# Surface Determinants of a Minibinder for a Hypocreales EthD Domain

## The target and its site

The target is an EthD domain-containing protein from fungi of the order Hypocreales, and the sequence used may be one domain of a longer chain. The binder is a helical minibinder of 77 residues. Structures and binding effects alike are calculated here; none is measured.

Target sequence: MSYVVTVLYPHREGATFDHKYYLDKHMPLVDRHWKPAGLQKWEIVDFDFSADGKAPQFSVAAVLTWKDEESSKAALAGPGGAEIVGDIVKFSSEQPIIIAGRLAATG

Starting binder sequence: GKNRSMKLTESELAALKFSFGKRKPKAMEVIKKIEENGDIITEEQLEELKKYAAEMPPNYSALAMIALASIAPSMAQ

Predicted starting complex, target first:
């Protein structure tokens, strides 16, 4: 059963996010470590709208679809974990929030 | 007993510092001592950082747990 890890970067006054570094450097690093370990795809969302008319609570989400829960947890604990987390400071001023769960349905 | 220690890579050190940040000042004190000792982490310091990570709010402890988990296997070698 597919397992989805969602990484949310908070939006706040003064927060910065380097999209070019993220796509040109960070995501290839993710591919190198996590695609062999069971990461099936990643999707990046740049938030530009909130239904309440205010700035979105998050600026960017990375939606990571894994083969299964066990593969995702093993990969996060594996050799790439520290390298990937340690790279975040190079593109984000904010610590992300990480939530995860089963892919319960698709339409 | 044995003095189990290892030198942290630049990435590992950056991951720890980023993960704890200002949310856990006591963990940052441990990390500072690691830096002052040539980036060498001991088994005792690793266990201290694991305890501090468990004390963080669930949303933020995940980053710390990822970094610590990738370091912990190296210490077991």
């Amino acid at each position: 059963m597919s397992y989805v890890v969602t990484v949310l970067y908070p939006h706040r006054e003064g927060a910065t996010f380097d999209h070019k570094y993220y796509l040109d450097k960070h995501m290839p690093l993710v591919d190198r470590h996590w695609k062999p370990a069971g990461l099936q795809k990643w999707e990046i969302v740049d938030f530009d709208f909130s239904a309440d008319g205010k700035a979105p609570q998050f600026s960017v989400a990375a939606v990571l679809t894994w083969k299964d829960e066990e593969s995702s947890k093993a990969a996060l604990a594996g050799p790439g974990g520290a390298e990937i987390v340690g790279d975040i400071v190079k593109f984000s001023s904010e610590q992300p929030i990480i939530i995860a769960g089963r892919l319960a349905a698709t339409g | 007993g044995k003095n189990r220690s290892m030198k942290l890579t630049e990435s590992e050190l950056a991951a720890l510092k980023f993960s704890f940040g200002k949310r856990k000042p006591k963990a940052m004190e441990v990390i500072k001592k690691i830096e002052e000792n040539g980036d060498i982490i001991t088994e005792e310091q690793l266990e201290e950082l694991k305890k501090y990570a468990a004390e963080m709010p669930p949303n933020y402890s995940a980053l710390a747990m990822i970094a610590l988990a990738s370091i912990a296997p190296s210490m077991a070698q």

The site on the target is mostly greasy and finely contoured. Two helical stretches supply L76, A77, G80, G81, A82, E83, V85, G86, I88 and V89; loops add G78, P79 and the run from S92 to P96; a strand contributes I97 and I98. Small residues leave room for a close approach, while V85, I88, V89 and I98 offer hydrophobic surface.

The starting binder meets this site mainly with helices 1 and 4. On helix 1, S11, E12, A14 and A15 lie along target residues A82 to G86, and F18 reaches I88, V89, Q95 and P96. The backbones of F18 and S19 hydrogen-bond to Q95, as does R23 in the following loop. On helix 4, A62, L63, I66 and A69 make hydrophobic contacts, and the S70 side chain hydrogen-bonds to the backbone of A82. N59 and Y60, in the loop before helix 4, touch I97.

Each trial below makes one replacement in the baseline, the best design so far.

## Helices 1 and 4 around Q95

Trial 1 makes the replacement F18Y on helix 1. It is predicted to be strongly deleterious, and the baseline stands. In the baseline, the F18 ring lies against target residues I88, V89, Q95 and P96, while its backbone hydrogen-bonds to Q95. With Y18 the model settles on no reliable arrangement, so the new contacts cannot be read. A likely reason is that tyrosine brings a polar hydroxyl to a largely hydrophobic patch.

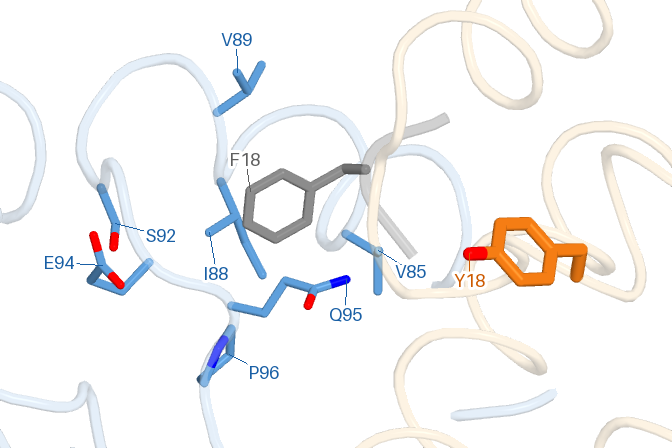
F18Y near target residues I88, V89, Q95 and P96, with the old side chain in gray, the new one in orange and the target's residues in blue; the variant is laid onto the earlier design's pose. Here and below, any dashes link polar atoms that lie close in one sampled model; the text counts only contacts that most of the models share.

Trial 2 turns to helix 4 with the replacement L63Y. The variant falls far behind the baseline in the prediction and is dropped. L63 is a compact hydrophobic side chain that touches V85, Q95, P96 and I98 on the target. No dependable pose emerges for Y63, which leaves its contacts unknown. Tyrosine is larger and more polar than leucine, and either property may suit this mostly greasy spot poorly.

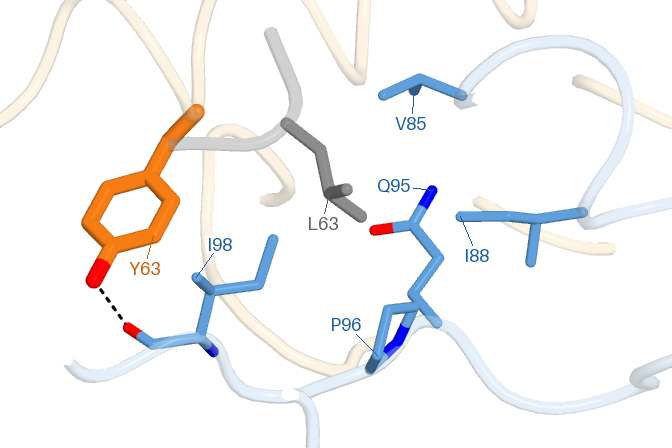
L63Y near target residues V85, I88, Q95, P96 and I98.

## The glycine-rich stretch and the loop before helix 4

Trial 3 makes the replacement S70L, further along helix 4. In silico it underperforms the baseline by a wide margin and is not kept. The S70 side chain hydrogen-bonds to the backbone of the target's A82. Leucine cannot form that bond, and it is also bulkier. The predicted complex with L70 is too uncertain to show what replaces the lost interaction, but the missing hydroxyl is a plausible cause.

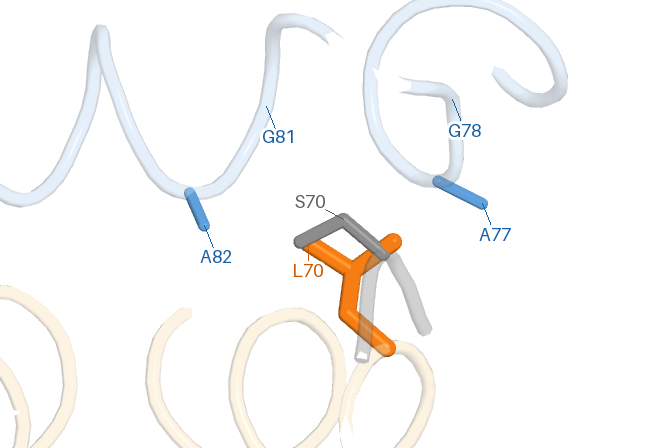
S70L near target residues A77, G78, G81 and A82.

Trial 4 makes the replacement P57D, in the loop before helix 4. It is predicted to be beneficial and is carried forward, so D57 joins the baseline. Neither P57 nor D57 holds a steady contact with the target. Elsewhere, S70 now also touches A82, while F18 loses its contact with P96. These small shifts do not explain the gain; an effect within the binder itself is possible, but the contacts cannot show it.

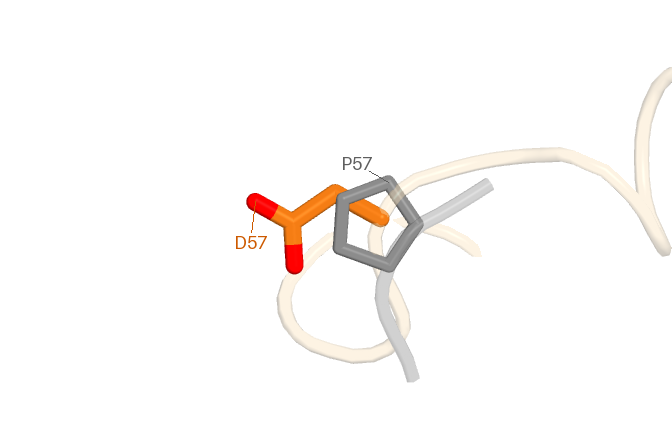
P57D in the binder loop, where no target residue is close enough to be drawn.

## Both helices over V85

Trial 5 makes the replacement A15V on helix 1. The variant is expected to be a much weaker binder than the baseline, which stays as it is. A15 is a small side chain set against A82 and V85 of the target. For V15 the model offers no trustworthy placement. Valine adds bulk without adding polarity, so the likeliest difficulty is a lack of spare room at this position.

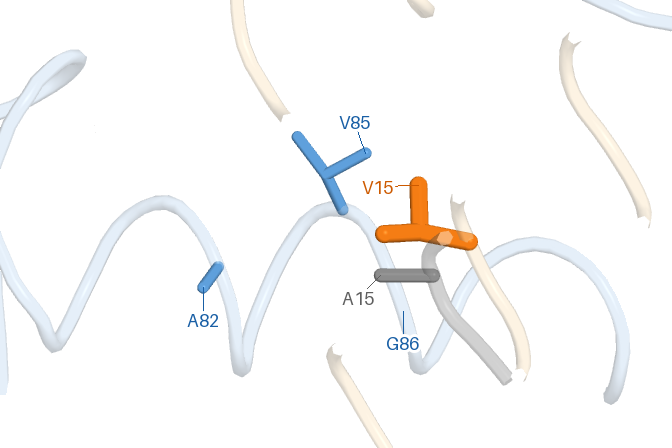
A15V near target residues A82, V85 and G86.

Trial 6 makes the replacement I66W on helix 4. It comes out behind the baseline in the prediction and is set aside. I66 rests on L76, G81 and V85. W66 keeps L76 and V85, loses G81, and reaches W34 and I98 on the target. It therefore touches more residues, yet is the poorer predicted binder. The large ring system may fit less well than isoleucine beside the glycine.

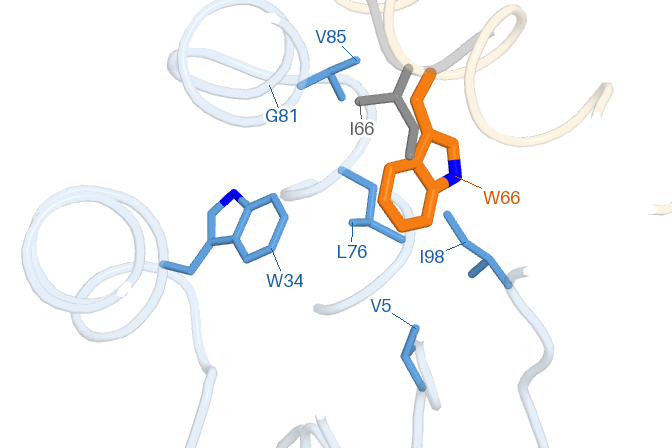
I66W near target residues V5, W34, L76, G81, V85 and I98.

## Helix 1 beside Q95

Trial 7 makes the replacement S19T, near the end of helix 1. This is predicted to be deleterious, and S19 stays. Both residues hydrogen-bond to the target's Q95 through their backbone, so that interaction survives the change. L63 even gains a contact with I98. The listed contacts thus give no reason for the loss; the extra methyl group of threonine may be slightly awkward here, though that is only a guess.

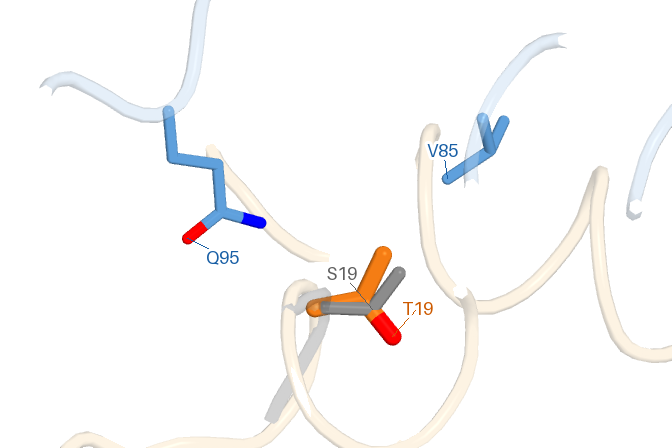
S19T near target residues V85 and Q95.

Trial 8 returns to position 18 with the replacement F18S. The result is a far poorer predicted binder, and the baseline keeps its phenylalanine. There, F18 touches I88, V89 and Q95 and makes its backbone hydrogen bond to Q95. S18 retains the hydrogen bond but none of the side-chain contacts. The small, polar serine probably fails because it cannot replace the hydrophobic bulk of the ring. Together with F18Y, this suggests that the site needs a side chain both large and nonpolar.

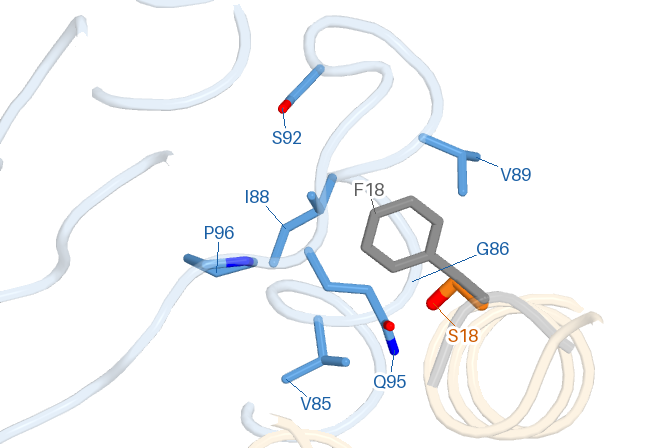
F18S near target residues V85, I88, V89, Q95 and P96.

## Helix 1 along A82 to G86

Trial 9 makes the replacement A14N. The variant underperforms in silico, and the baseline is unchanged. A14 touches the target's G86; N14 keeps that contact and adds V89, while the S70 side chain gains a hydrogen bond to the backbone of G78. On contacts alone this looks like an improvement, so they do not account for the result. One possible cost is placing a polar amide beside the hydrophobic V89.

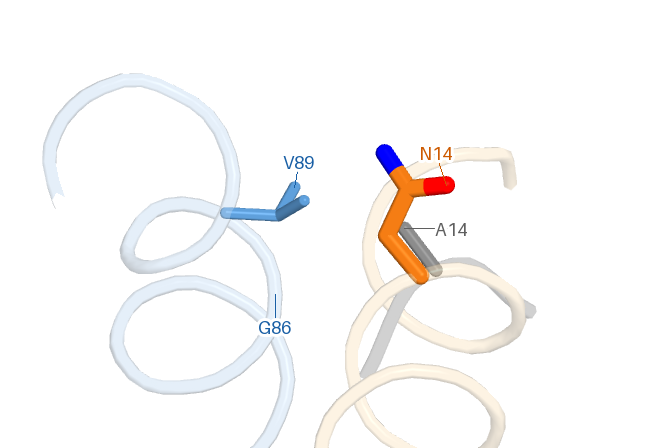
A14N near target residues G86 and V89.

Trial 10 makes the replacement E12F. It is predicted to be deleterious by a large margin and goes no further. E12 touches the target's A82, and so does F12. At S70, a hydrogen bond to the backbone of G78 appears while a contact with G81 disappears. Nothing in this modest exchange matches the size of the loss. The replacement does swap a charged side chain for a bulky hydrophobic one, which may be unsuitable here.

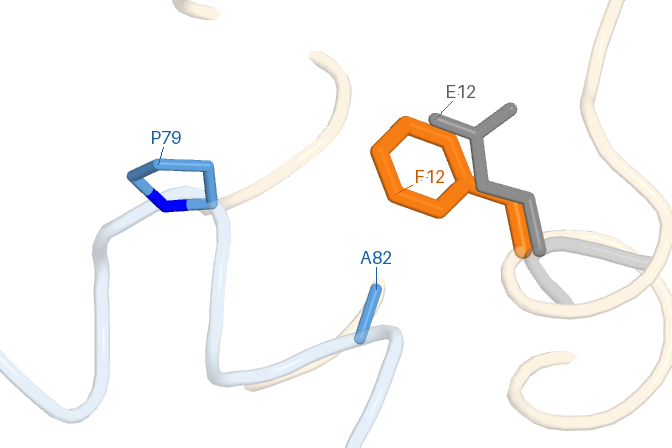
E12F near target residues P79 and A82.

Trial 11 makes the replacement S11Y, one position earlier on the same helix. The outcome is a weaker expected binder, and serine remains in the baseline. Both S11 and Y11 touch E83 on the target, so a much larger aromatic side chain brings no new partner. Its bulk may carry a cost at this position, but the unchanged contact list cannot confirm that.

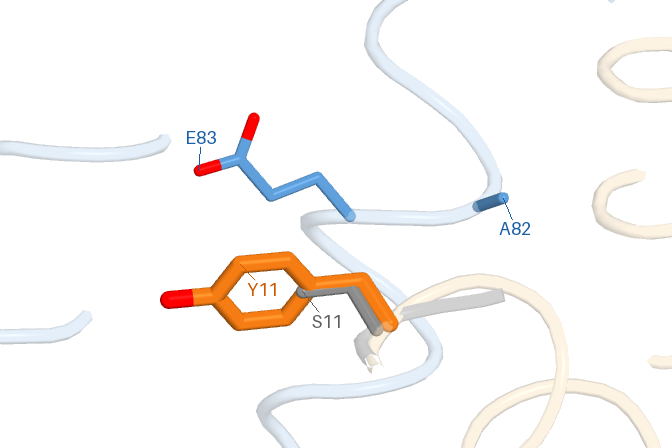
S11Y near target residues A82 and E83.

## The G38 loop and the end of helix 4

Trial 12 makes the replacement G38D, in a loop away from the interface. It is predicted to be neutral, and the baseline keeps G38. Neither the glycine nor the aspartate has a steady contact with the target. The simplest reading is that a charge placed here has little to act on.

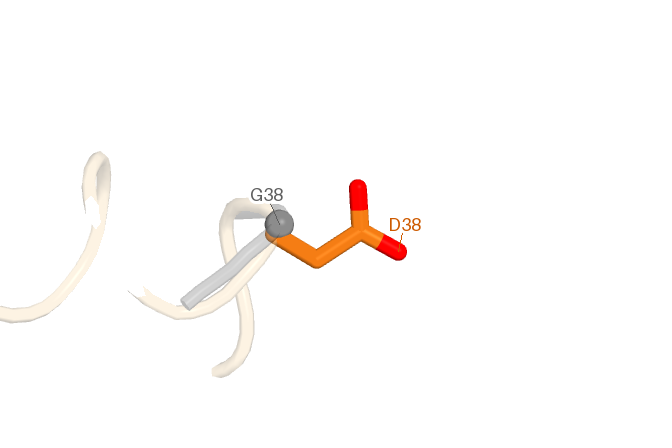
G38D in the binder loop, where no target residue is close enough to be drawn.

Trial 13 makes the replacement P73Y, towards the end of helix 4. The variant outperforms the baseline in silico and becomes the new one, carrying both D57 and Y73. P73 has no steady contact with the target, whereas Y73 lies against G78 and P79. A broad aromatic ring suits a proline and a glycine well, so this added contact is a reasonable explanation for the predicted gain.

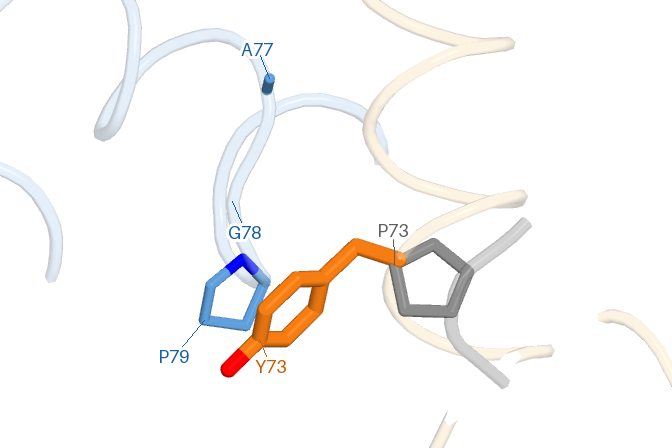
P73Y near target residues A77, G78 and P79.

## Small side chains on helices 1 and 4

Trial 14 repeats the replacement A14N, now in the baseline that carries Y73. This time it is predicted to be neutral, and A14 is retained. Alanine and asparagine both touch G86, and the contact with V89 seen in the earlier attempt is absent. Position 14 therefore seems to accept a modest polar side chain without rewarding it, although the two predictions differ.

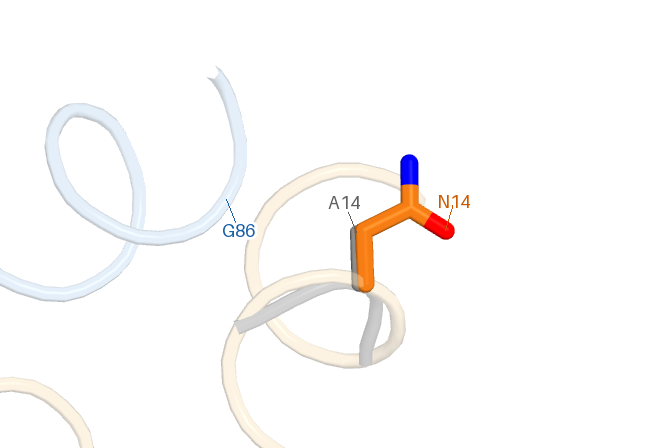
A14N, in the design carrying Y73, near target residue G86.

Trial 15 makes the replacement S70V. The variant drops far behind the baseline in the prediction and is discarded. Here the S70 side chain hydrogen-bonds to the backbone of both G78 and A82 and also touches G81 and A82. Valine cannot make those hydrogen bonds, and its modelled position is too unsure to interpret. As with S70L, loss of the hydroxyl is the likely reason.

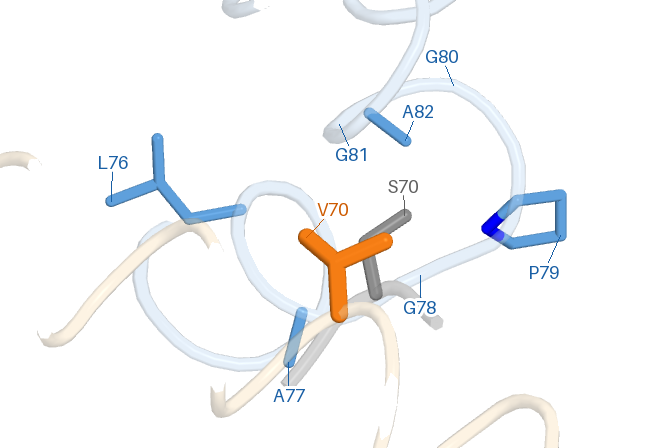
S70V near target residues A77, G78, G80, G81 and A82.

Trial 16 makes the replacement A69M on helix 4. The prediction finds it about level with the baseline, which remains as it was. A69 and M69 both touch the target's A77. Nearby, A62 loses I98 and L63 loses I88. The longer, flexible methionine is evidently tolerated in the model, perhaps because its own hydrophobic contact offsets those small losses.

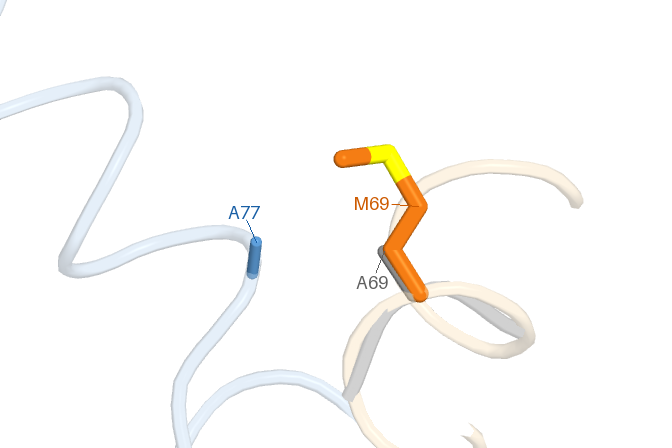
A69M near target residue A77.

Trial 17 makes the replacement A15V again, now alongside Y73. It is once more expected to be a far weaker binder, and alanine stays. V15 touches V85 and G86 but no longer A82. Around it, S11 loses E83, A14 loses G86, and F18 exchanges I88 for S93. The disturbance spreads along helix 1, as might be expected if the added bulk does not fit.

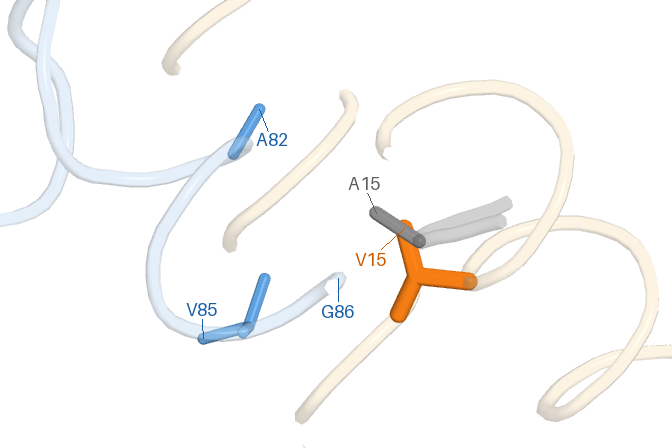
A15V, in the design carrying Y73, near target residues A82, V85 and G86.

Trial 18 makes the replacement A15T. Its predicted effect is strongly deleterious, so A15 is again kept. The baseline alanine touches A82 and V85, while the model finds no convincing position for T15. Threonine is about as large as valine but carries a hydroxyl. Since both fail heavily in the prediction, size is the simplest common explanation.

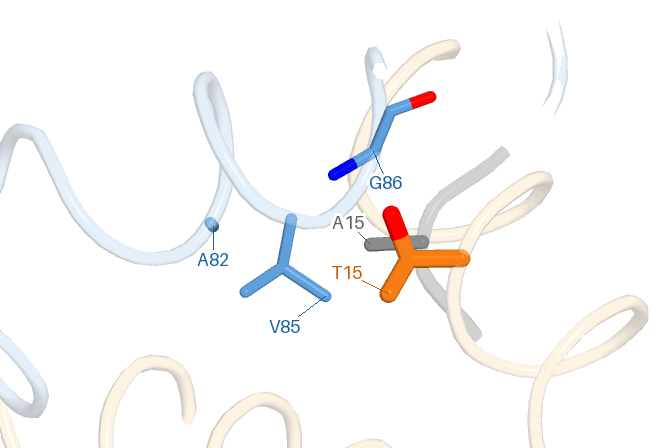
A15T near target residues A82, V85 and G86.

Trial 19 makes the replacement A67D on helix 4. The variant ranks as a much poorer predicted binder, and the baseline is left alone. A67 makes only a marginal contact with A82 and V85. D67 touches V85, and L63 trades I88 for I98. Contact is therefore not lost overall, but a negative charge now sits against a hydrophobic valine, a likely source of the penalty.

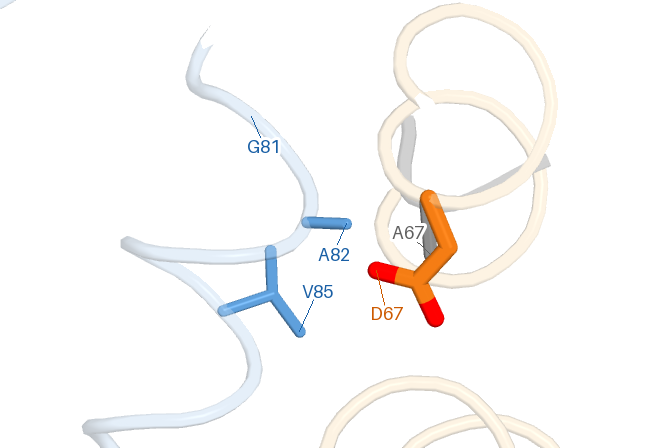
A67D near target residues G81, A82 and V85.

## The final design

The best design overall is the baseline with two replacements, P57D and P73Y. It is predicted to be a far stronger binder than the starting design, and its modelled interface is confident. Y73 extends helix 4's contacts to G78 and P79, while the benefit of D57 remains unexplained by contacts.

Final binder sequence: GKNRSMKLTESELAALKFSFGKRKPKAMEVIKKIEENGDIITEEQLEELKKYAAEMDPNYSALAMIALASIAYSMAQ

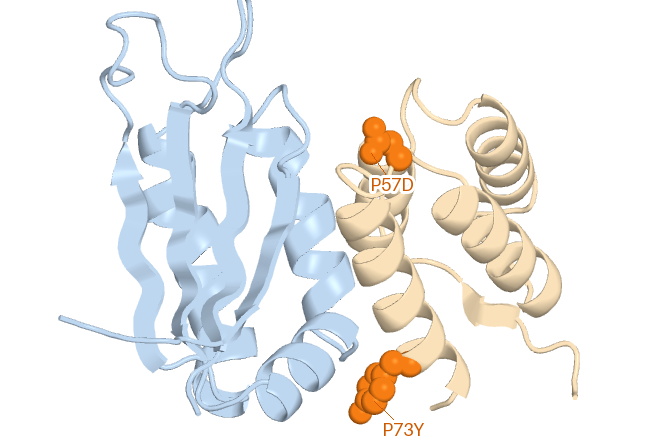
The whole final complex, with the target in pale blue, the binder in pale orange and the side chains that differ from the start as orange spheres.

## What this target wants from a binder

The predictions favor a binder that presents two helices with a few well-shaped hydrophobic side chains among small ones. Position 18 should stay phenylalanine: it covers I88 and V89, and neither tyrosine nor serine substitutes for it. L63 and I66 fill the surface around V85, where the single aromatic replacement tried at each is predicted to do worse.

Close to A82 and V85, size and charge matter. Position 15 favors alanine, since valine, tried twice, and threonine both incur large predicted losses. Position 67 should not carry an acid. Position 70 needs a side chain that can hydrogen-bond to the target's backbone at A82 and G78, a role serine fills and leucine and valine cannot.

The end of helix 4 offers room for gain, with a tyrosine at position 73 covering G78 and P79. Aspartate at position 57 is also favored, for reasons the contacts do not reveal. Other positions are more permissive: methionine at 69 and aspartate at 38 are neutral, and asparagine at 14 is neutral in one baseline but deleterious in another. At 11, 12 and 19, the original serine, glutamate and serine are preferred to the one alternative tried at each. Throughout, a longer contact list is no guarantee of a better prediction; the predictions favor side chains whose size and polarity match the surface they meet.